# Designing a minibinder against a MarR family regulator

The binder covers a target surface where helices meet strands and a loop, mixing hydrophobic side chains with serines, glycines and basic residues. The target is a DNA-binding MarR family transcriptional regulator from Actinomycetes.

Target sequence: MSAAAGNPLCGTYAGRMDGSGESDLMLSEQLCFALYSASRAVVGCYRPLLEEIGLTYSQYLVMLVLWEHDTVDFGRLCGDLYLDSGSLSPVVKRLEANGLLTRHRRAADERTVEVRCTTQGRALRDEAVRVQRQVEEATGLSRDELVRMRDDLNALGARMRGDAAVAR

Starting 86-residue minibinder: SGARFADFGHFVFMLGFLGEDEILDAILNNPEVRRRAKALFDAVQEKVDAAAARSRAEGRPNDGEYYDLYSAFYDDLDRLVEEAKR

Modelled complex:
């Protein structure tokens, strides 16, 4: 039971509307819509820039993991990106077809698919750094503000998914 | 990780999110493609369910089989879309 944690947004709404749930149903006051709208706007900013370097946004996310770790198990990649196998498989498949990664099976464990960045995939990293910088500049936020926002959003996500407190 | 889509509607939604525009457009605009895609989807979901049951019974992950099953499914979808263009 996590209700005792005190949601700042719930407190704000309740303080203004004196226990009325009806006033808290305005779209402009909904955290869920703010997240949805902001996500669409940020991804939309990435999309044309990523297209210039031959990546979709989903492909970019996979490549971010590979640029950091070079090689990763498919199952771990699913977990890192919060995508099921059916959603992630076409992304990996298209990236492999484009020569940006390869997949491998270890002889000792055929149940594990390993995904590895290629030389061509690594070469794309510098272009992606420029894309990231352009999008960050477009936000108008300082680095400290971006880090704070990222950390707050990651913490919210972890809480909503139950990652830190699997109440069993 | 979650191995499978919740249903065909979830799958169709994810096509747009993932940028699989050619497959998505064909499914939305061609009832024959949609019917055949649904049949392919139902078939792969049954195979994934069976693979997940084996993974649970054996006590070990099987991400490679899930990848192979969905990879083949997307191959079938690509072929279906190409056939519809002719």
């Amino acid at each position: 039971m996590s209700a005792a944690a005190g949601n700042p947004l719930c407190g704000t709404y309740a303080g203004r509307m004196d226990g009325s749930g009806e006033s808290d149903l305005m779209l402009s006051e909904q955290l869920c819509f703010a997240l949805y709208s902001a996500s669409r706007a940020v991804v939309g900013c990435y999309r044309p820039l990523l297209e210039e370097i031959g990546l979709t946004y989903s492909q970019y996310l996979v490549m971010l993991v590979l640029w950091e770790h070079d090689t990763v198990d498919f199952g771990r990649l699913c977990g890192d990106l919060y995508l099921d196998s059916g959603s992630l498989s076409p992304v990996v498949k298209r990236l492999e077809a484009n020569g940006l990664l390869t997949r491998h099976r270890r002889a000792a464990d055929e149940r594990t698919v390993e995904v590895r960045c290629t030389t061509q995939g690594r070469a794309l990293r510098d272009e992606a750094v420029r894309v990231q910088r352009q999008v960050e500049e477009a936000t108008g936020l300082s680095r400290d503000e971006l880090v704070r926002m990222r950390d707050d959003l990651n913490a919210l996500g972890a809480r909503m998914r139950g990652d830190a407190a699997v109440a069993r | 990780s979650g191995a499978r889509f919740a249903d065909f509607g979830h799958f169709v939604f994810m096509l747009g999110f993932l940028g699989e525009d050619e497959i998505l457009d064909a499914i939305l605009n061609n009832p024959e493609v949609r019917r055949r895609a649904k049949a392919l989807f139902d078939a792969v979901q049954e195979k994934v369910d069976a693979a997940a049951a084996r993974s649970r019974a054996e006590g070990r992950p099987n991400d490679g089989e899930y990848y192979d099953l969905y990879s083949a499914f997307y191959d079938d979808l690509d072929r279906l879309v190409e056939e519809a263009k002719r």

All structures and outcomes here come from computation, not experiment. Each mutant carries substitutions in the binder and is built on, and compared with, the best design so far, called the current lead.

## Helix 4 and the neighboring loops

In A6R/R60K/G64A, loop residue Ala6 starts without a steady partner, while Arg60 in another loop and the backbone of Gly64 in helix 4 meet target Arg111. Our model estimates that the mutant boosts binding, and it becomes the current lead. Ala64 keeps the backbone hydrogen bond and rests against target Arg105 and Arg111. Its methyl group may fill a gap, though no substitution is tested alone.

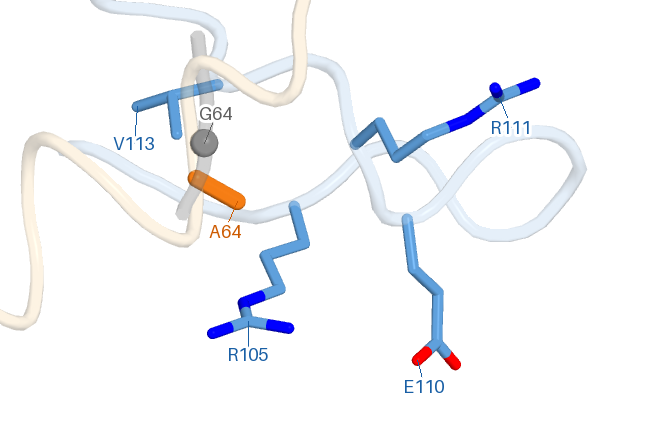
G64A near target Arg105 and Arg111, with the old side chain gray, the new one orange and target residues blue. In every panel, a dashed line is a polar contact in that particular model; the discussion ignores those that don't recur across predictions.

R4E/D68N/Y74N replaces Arg4, which grazes target Asp84; Asp68, salt-bridged to target Arg105; and Tyr74, which contacts target Gly86, Pro90 and Lys93. The predicted effect on binding is strongly negative. Glu4 finds no partner and both asparagines make only faint contact, so the lost ring and salt bridge may each contribute.

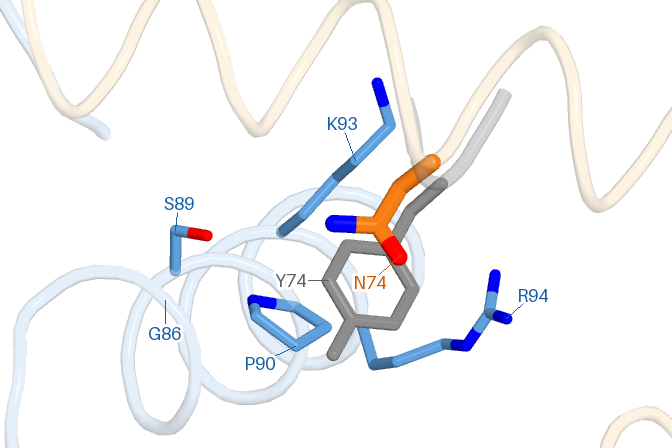
Y74N near target Gly86, Pro90 and Lys93.

K60R/D78P alters Lys60, beside target Arg111, and Asp78, paired with target Arg94. The computed result is a large loss relative to the current lead. Arg60 gains a salt bridge to target Asp109, but Pro78 gives up the one to Arg94 and probably distorts helix 4.

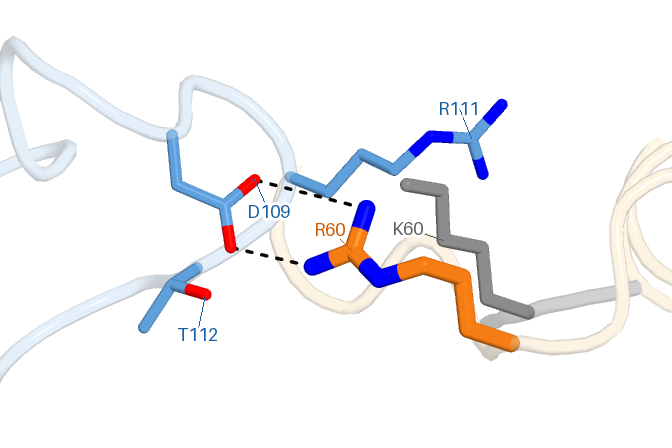
K60R near target Asp109 and Arg111.

Y67T/D68A changes Asp68, the partner of target Arg105, and Tyr67, which nestles among target Phe74, Ser89, Val92 and Arg103 and hydrogen-bonds to that arginine. The mutant is predicted to be a much looser binder. Thr67 reaches only target Phe74 and Ala68 loses contact, suggesting that both are too short here.

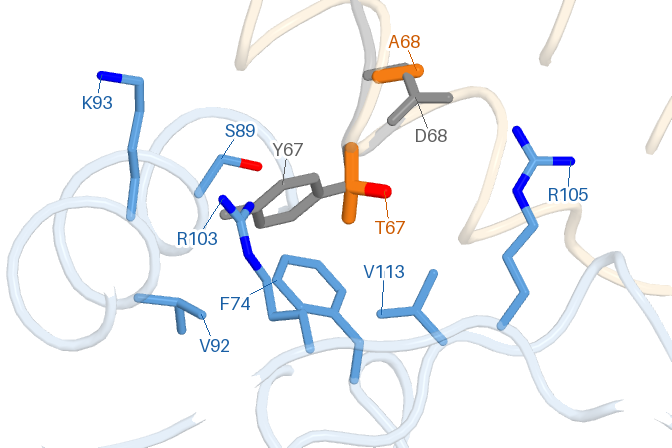
Y67T/D68A near target Phe74, Arg103 and Arg105.

Y67T/D78N takes the same tyrosine from its pocket and neutralizes the aspartate facing target Arg94. In modelled binding, the advantage goes to the current lead by a wide margin. Thr67 again retains only target Phe74, and Asn78 has no stable partner. Lost packing and lost charge pairing probably both matter.

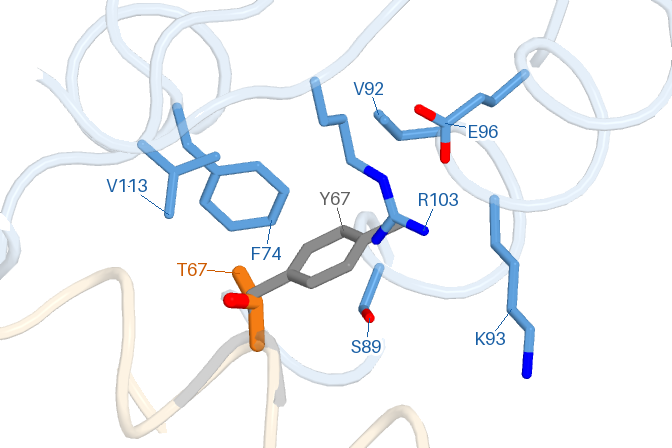
Y67T near target Phe74, Val92 and Arg103.

## Helix 3 and the target's basic side chains

R4I/E58R replaces Arg4, loosely beside target Asp84, and helix 3 residue Glu58, salt-bridged to target Arg111. Our model estimates that the pair diminishes binding. Arg58 lies against the like-charged target Arg111, Ile4 stays peripheral, and binder Ala3 loses its backbone hydrogen bond to target Gly86. The cost could arise at either site.

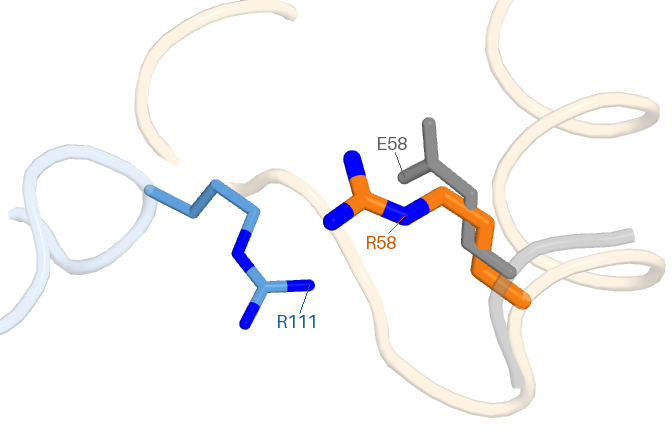
E58R beside target Arg111.

S71Y/D78Q changes two helix 4 residues: Ser71, hydrogen-bonded to target Lys93, and Asp78, paired with target Arg94. The expected effect on binding is strongly negative. Tyr71 leans on the lysine without the hydrogen bond, and Gln78 only brushes the arginine. These basic residues seem to need well-placed polar partners.

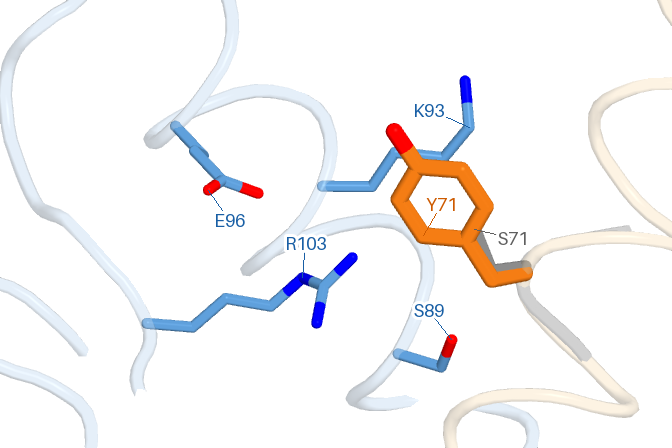
S71Y near target Ser89 and Lys93.

## The N-terminal loop and the surface around target Phe74

R4E/Y67S alters Arg4, at the edge of target Asp84, and Tyr67, in the pocket beside target Phe74. The computed result is a large loss of binding. Glu4 remains marginal, while Ser67 merely skims target Ser89, Arg103 and Val113, probably leaving the pocket mostly empty.

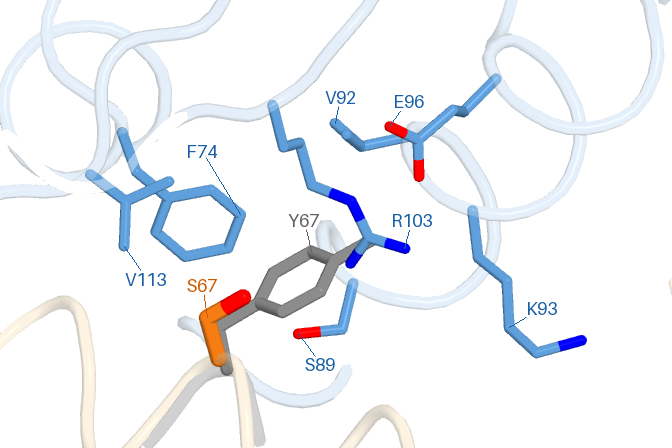
Y67S near target Ser89, Arg103 and Val113.

A3F/Y67E replaces Ala3, whose backbone bonds to target Gly86, along with the pocket tyrosine. The mutant is predicted to bind far more loosely. Phe3 loses the backbone bond, and Glu67 forms a salt bridge with target Arg103 but no longer reaches target Ser89 or Val92. The new charge pair apparently cannot offset those losses.

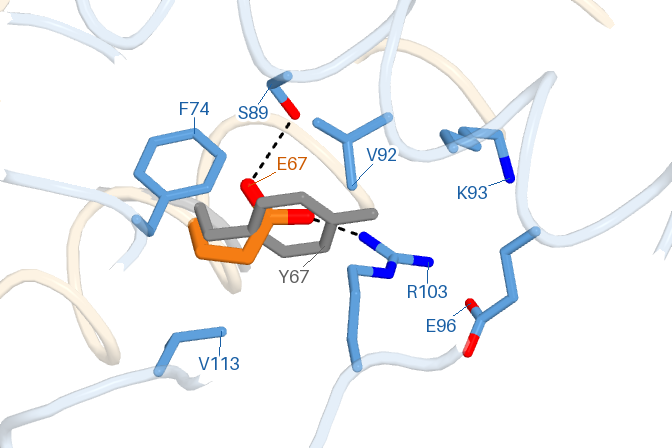
Y67E near target Phe74 and Arg103.

F5L/D63Y changes Phe5, lying on target Gly86 and Ser87, and helix 4 residue Asp63, hydrogen-bonded to the backbones of target Gly75 and Arg111. In modelled binding, the advantage goes to the mutant, which becomes the current lead. Leu5 settles against target Asp84 and Gly86, while Tyr63 covers target Phe74 and Gly75 and keeps the Arg111 bond. Added aromatic packing is a plausible reason, though Leu5 may share the credit.

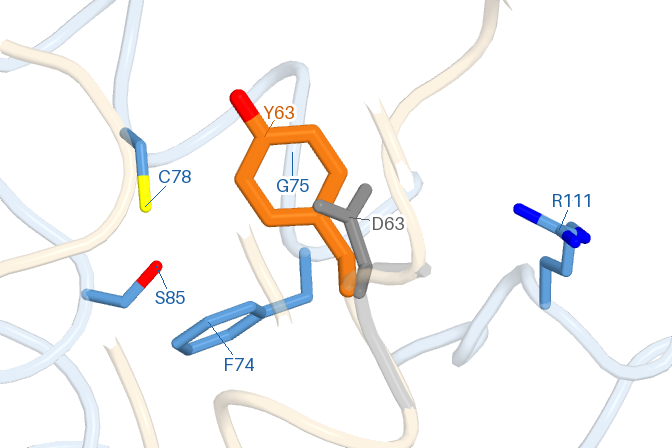
D63Y near target Phe74 and Gly75.

A3D/Y67W replaces Ala3, now bonded through its backbone to target Ser85, and enlarges the ring beside target Arg103. Our model estimates that this diminishes binding. Asp3 makes only glancing contacts. Trp67 occupies the pocket and reaches target Lys93 but lacks the hydrogen bond to Arg103, so extra bulk may not replace polar fit.

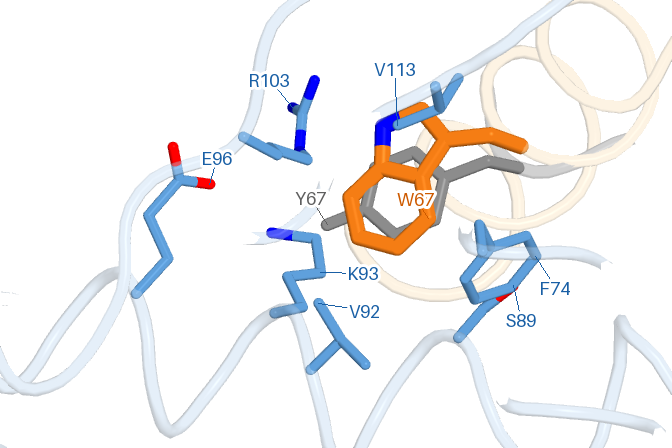
Y67W near target Phe74, Lys93 and Arg103.

## Around helices 1 and 2

E20R/A64L alters Glu20, which follows helix 1 and pairs with target Arg94, and Ala64, against target Arg105 and Arg111. The predicted effect on binding is strongly negative. Arg20 loses the salt bridge and only grazes target Pro90. Leu64 keeps its neighbors, but binder Asp68 parts from target Arg105. Charge reversal is a likely cause, with crowding by leucine also possible.

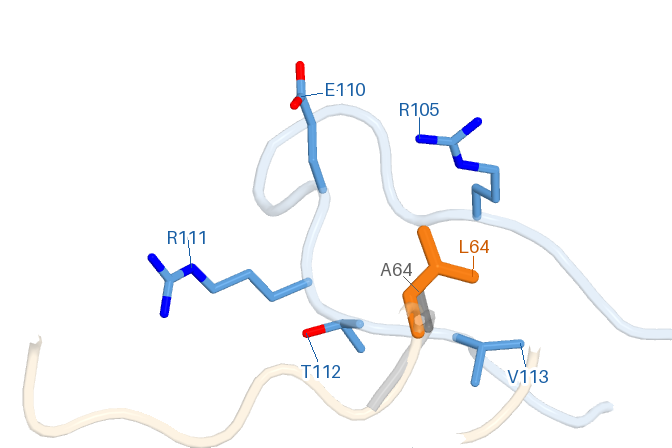
A64L near target Arg105 and Arg111.

G16E/L28R changes Gly16 in helix 1 and Leu28 in helix 2, neither in steady contact with the target. The computed result is a gain in binding, and the mutant becomes the current lead. The new residues also lack target partners, so direct contacts do not explain it. Binder Phe17, however, gains contacts with target Ser58, Leu61 and Leu83, hinting at a shift in helix 1.

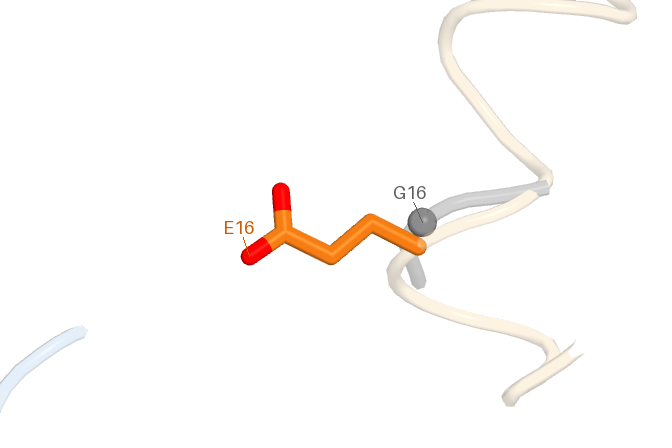
G16E, with no target residue close enough to be drawn.

## Along the face of helix 4

K60M/Y70L/D75N replaces Lys60, now engaging target Asp109 and Arg111; Tyr70, over target Ser85 and Gly86; and Asp75, paired with target Lys93. The mutant is predicted to be a much looser binder. Met60 and Leu70 still lie against the target and Asn75 hydrogen-bonds to the lysine, but both salt bridges disappear. Their loss may contribute, as may removal of the flat ring.

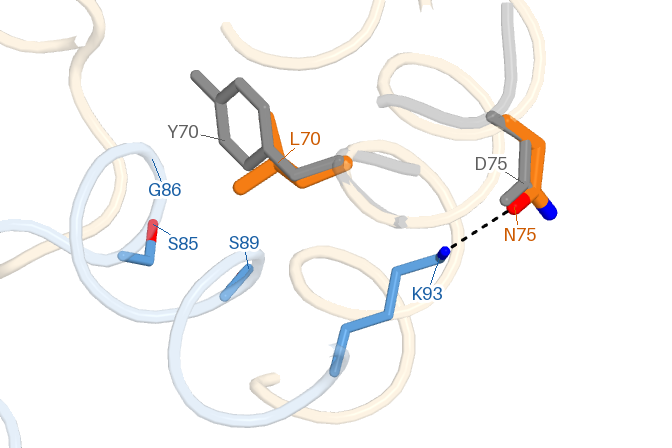
Y70L/D75N near target Ser85, Gly86 and Lys93.

L5F/A64G/Y67M reverts Leu5, on target Asp84 and Gly86, and Ala64, on target Arg105 and Arg111, and also replaces the pocket tyrosine. In modelled binding, the advantage goes to the current lead. Phe5 returns to target Gly86 and Ser87, Gly64 makes only backbone bonds, and Met67 misses target Ser89 and Val92. Reduced packing may explain the decline.

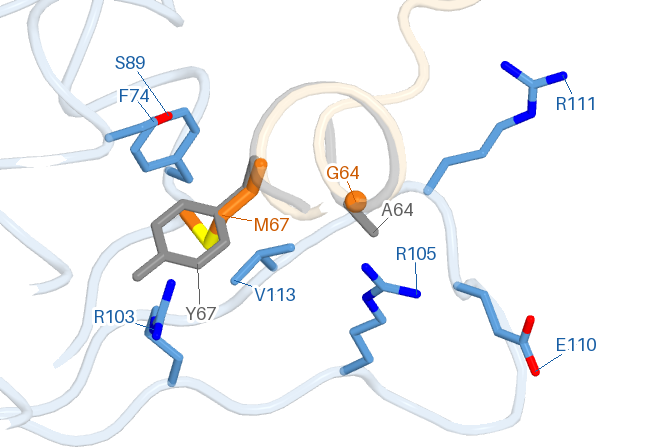
A64G/Y67M near target Phe74, Arg103 and Arg111.

Y67F/S71Q changes Tyr67 and Ser71, which hydrogen-bond to target Arg103 and Lys93, respectively. Our model estimates that the pair diminishes binding. Phe67 still fills the pocket, and Gln71 bonds to target Ser89 and Arg103 instead of Lys93. The original hydroxyl groups seem better placed, although their effects cannot be separated.

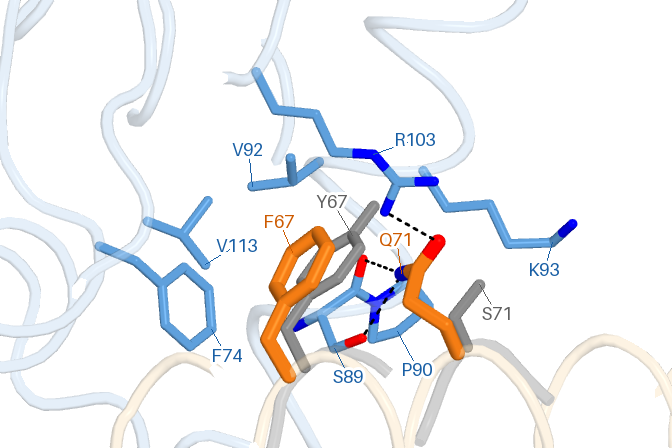
Y67F/S71Q near target Ser89, Lys93 and Arg103.

## The target loop around Arg111

E58K/A64Q alters Glu58, salt-bridged to target Arg111, and Ala64, against target Arg105 and Arg111. The predicted effect on binding is neutral, and the current lead stays. Lys58 faces a like charge and binder Asp68 loses its salt bridge, while Gln64 adds contact with target Val113. Either that packing compensates or these charge pairs contribute little.

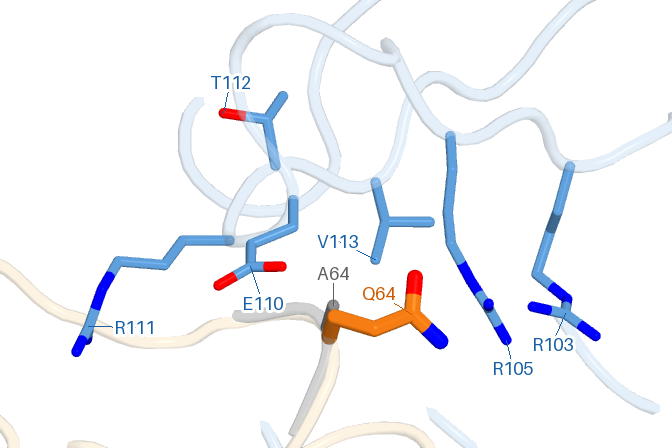
A64Q near target Arg105, Arg111 and Val113.

E58T/K60I replaces Glu58 and Lys60, paired with target Arg111 and Asp109, respectively. The computed result is parity in binding, so the current lead is kept. Thr58 only brushes target Arg111, and Ile60 rests against it. Both salt bridges vanish, suggesting that they are dispensable.

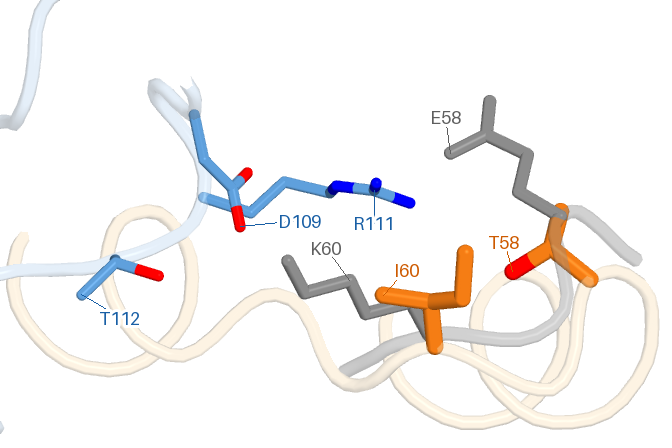
E58T/K60I near target Asp109 and Arg111.

## What the target wants from a binder

The best design carries F5L/A6R/G16E/L28R/R60K/D63Y/G64A. It is predicted to bind far better than the start, with a confidently modelled interface.

Final sequence: SGARLRDFGHFVFMLEFLGEDEILDAIRNNPEVRRRAKALFDAVQEKVDAAAARSRAEGKPNYAEYYDLYSAFYDDLDRLVEEAKR

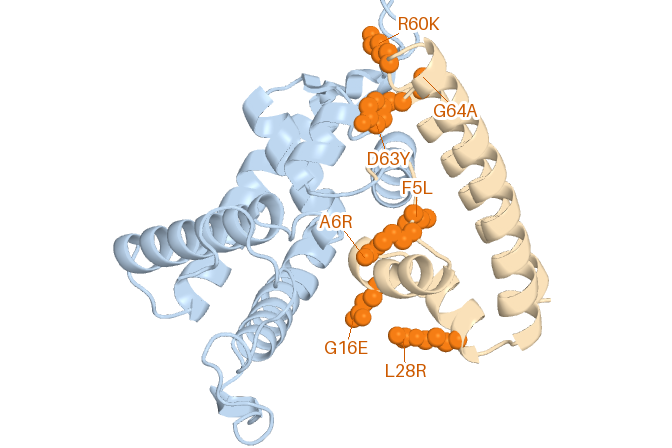
The final complex, with the target pale blue, the binder pale orange and side chains that differ from the start as orange spheres.

The predictions favor an interface built on binder helix 4, although each positional preference is inferred from combined substitutions. Tyr67 has the strongest support: its ring fills the pocket beside target Phe74, it hydrogen-bonds to target Arg103, and every mutant replacing it fares worse. Around it, the favored binder has tyrosines at 63, 70 and 74, alanine at 64 and a small hydroxyl side chain at 71. Binder Glu20, Asp75 and Asp78 supply negative charge for target Lys93 and Arg94.

Outside that core, the predictions favor binder Leu5 and the Glu16/Arg28 pair, which accompanies broader packing by Phe17, while positions 58 and 60 tolerate some variety. They argue against shrinking the helix 4 aromatics, putting proline in that helix, and neutralizing or reversing the acids facing target Lys93 and Arg94.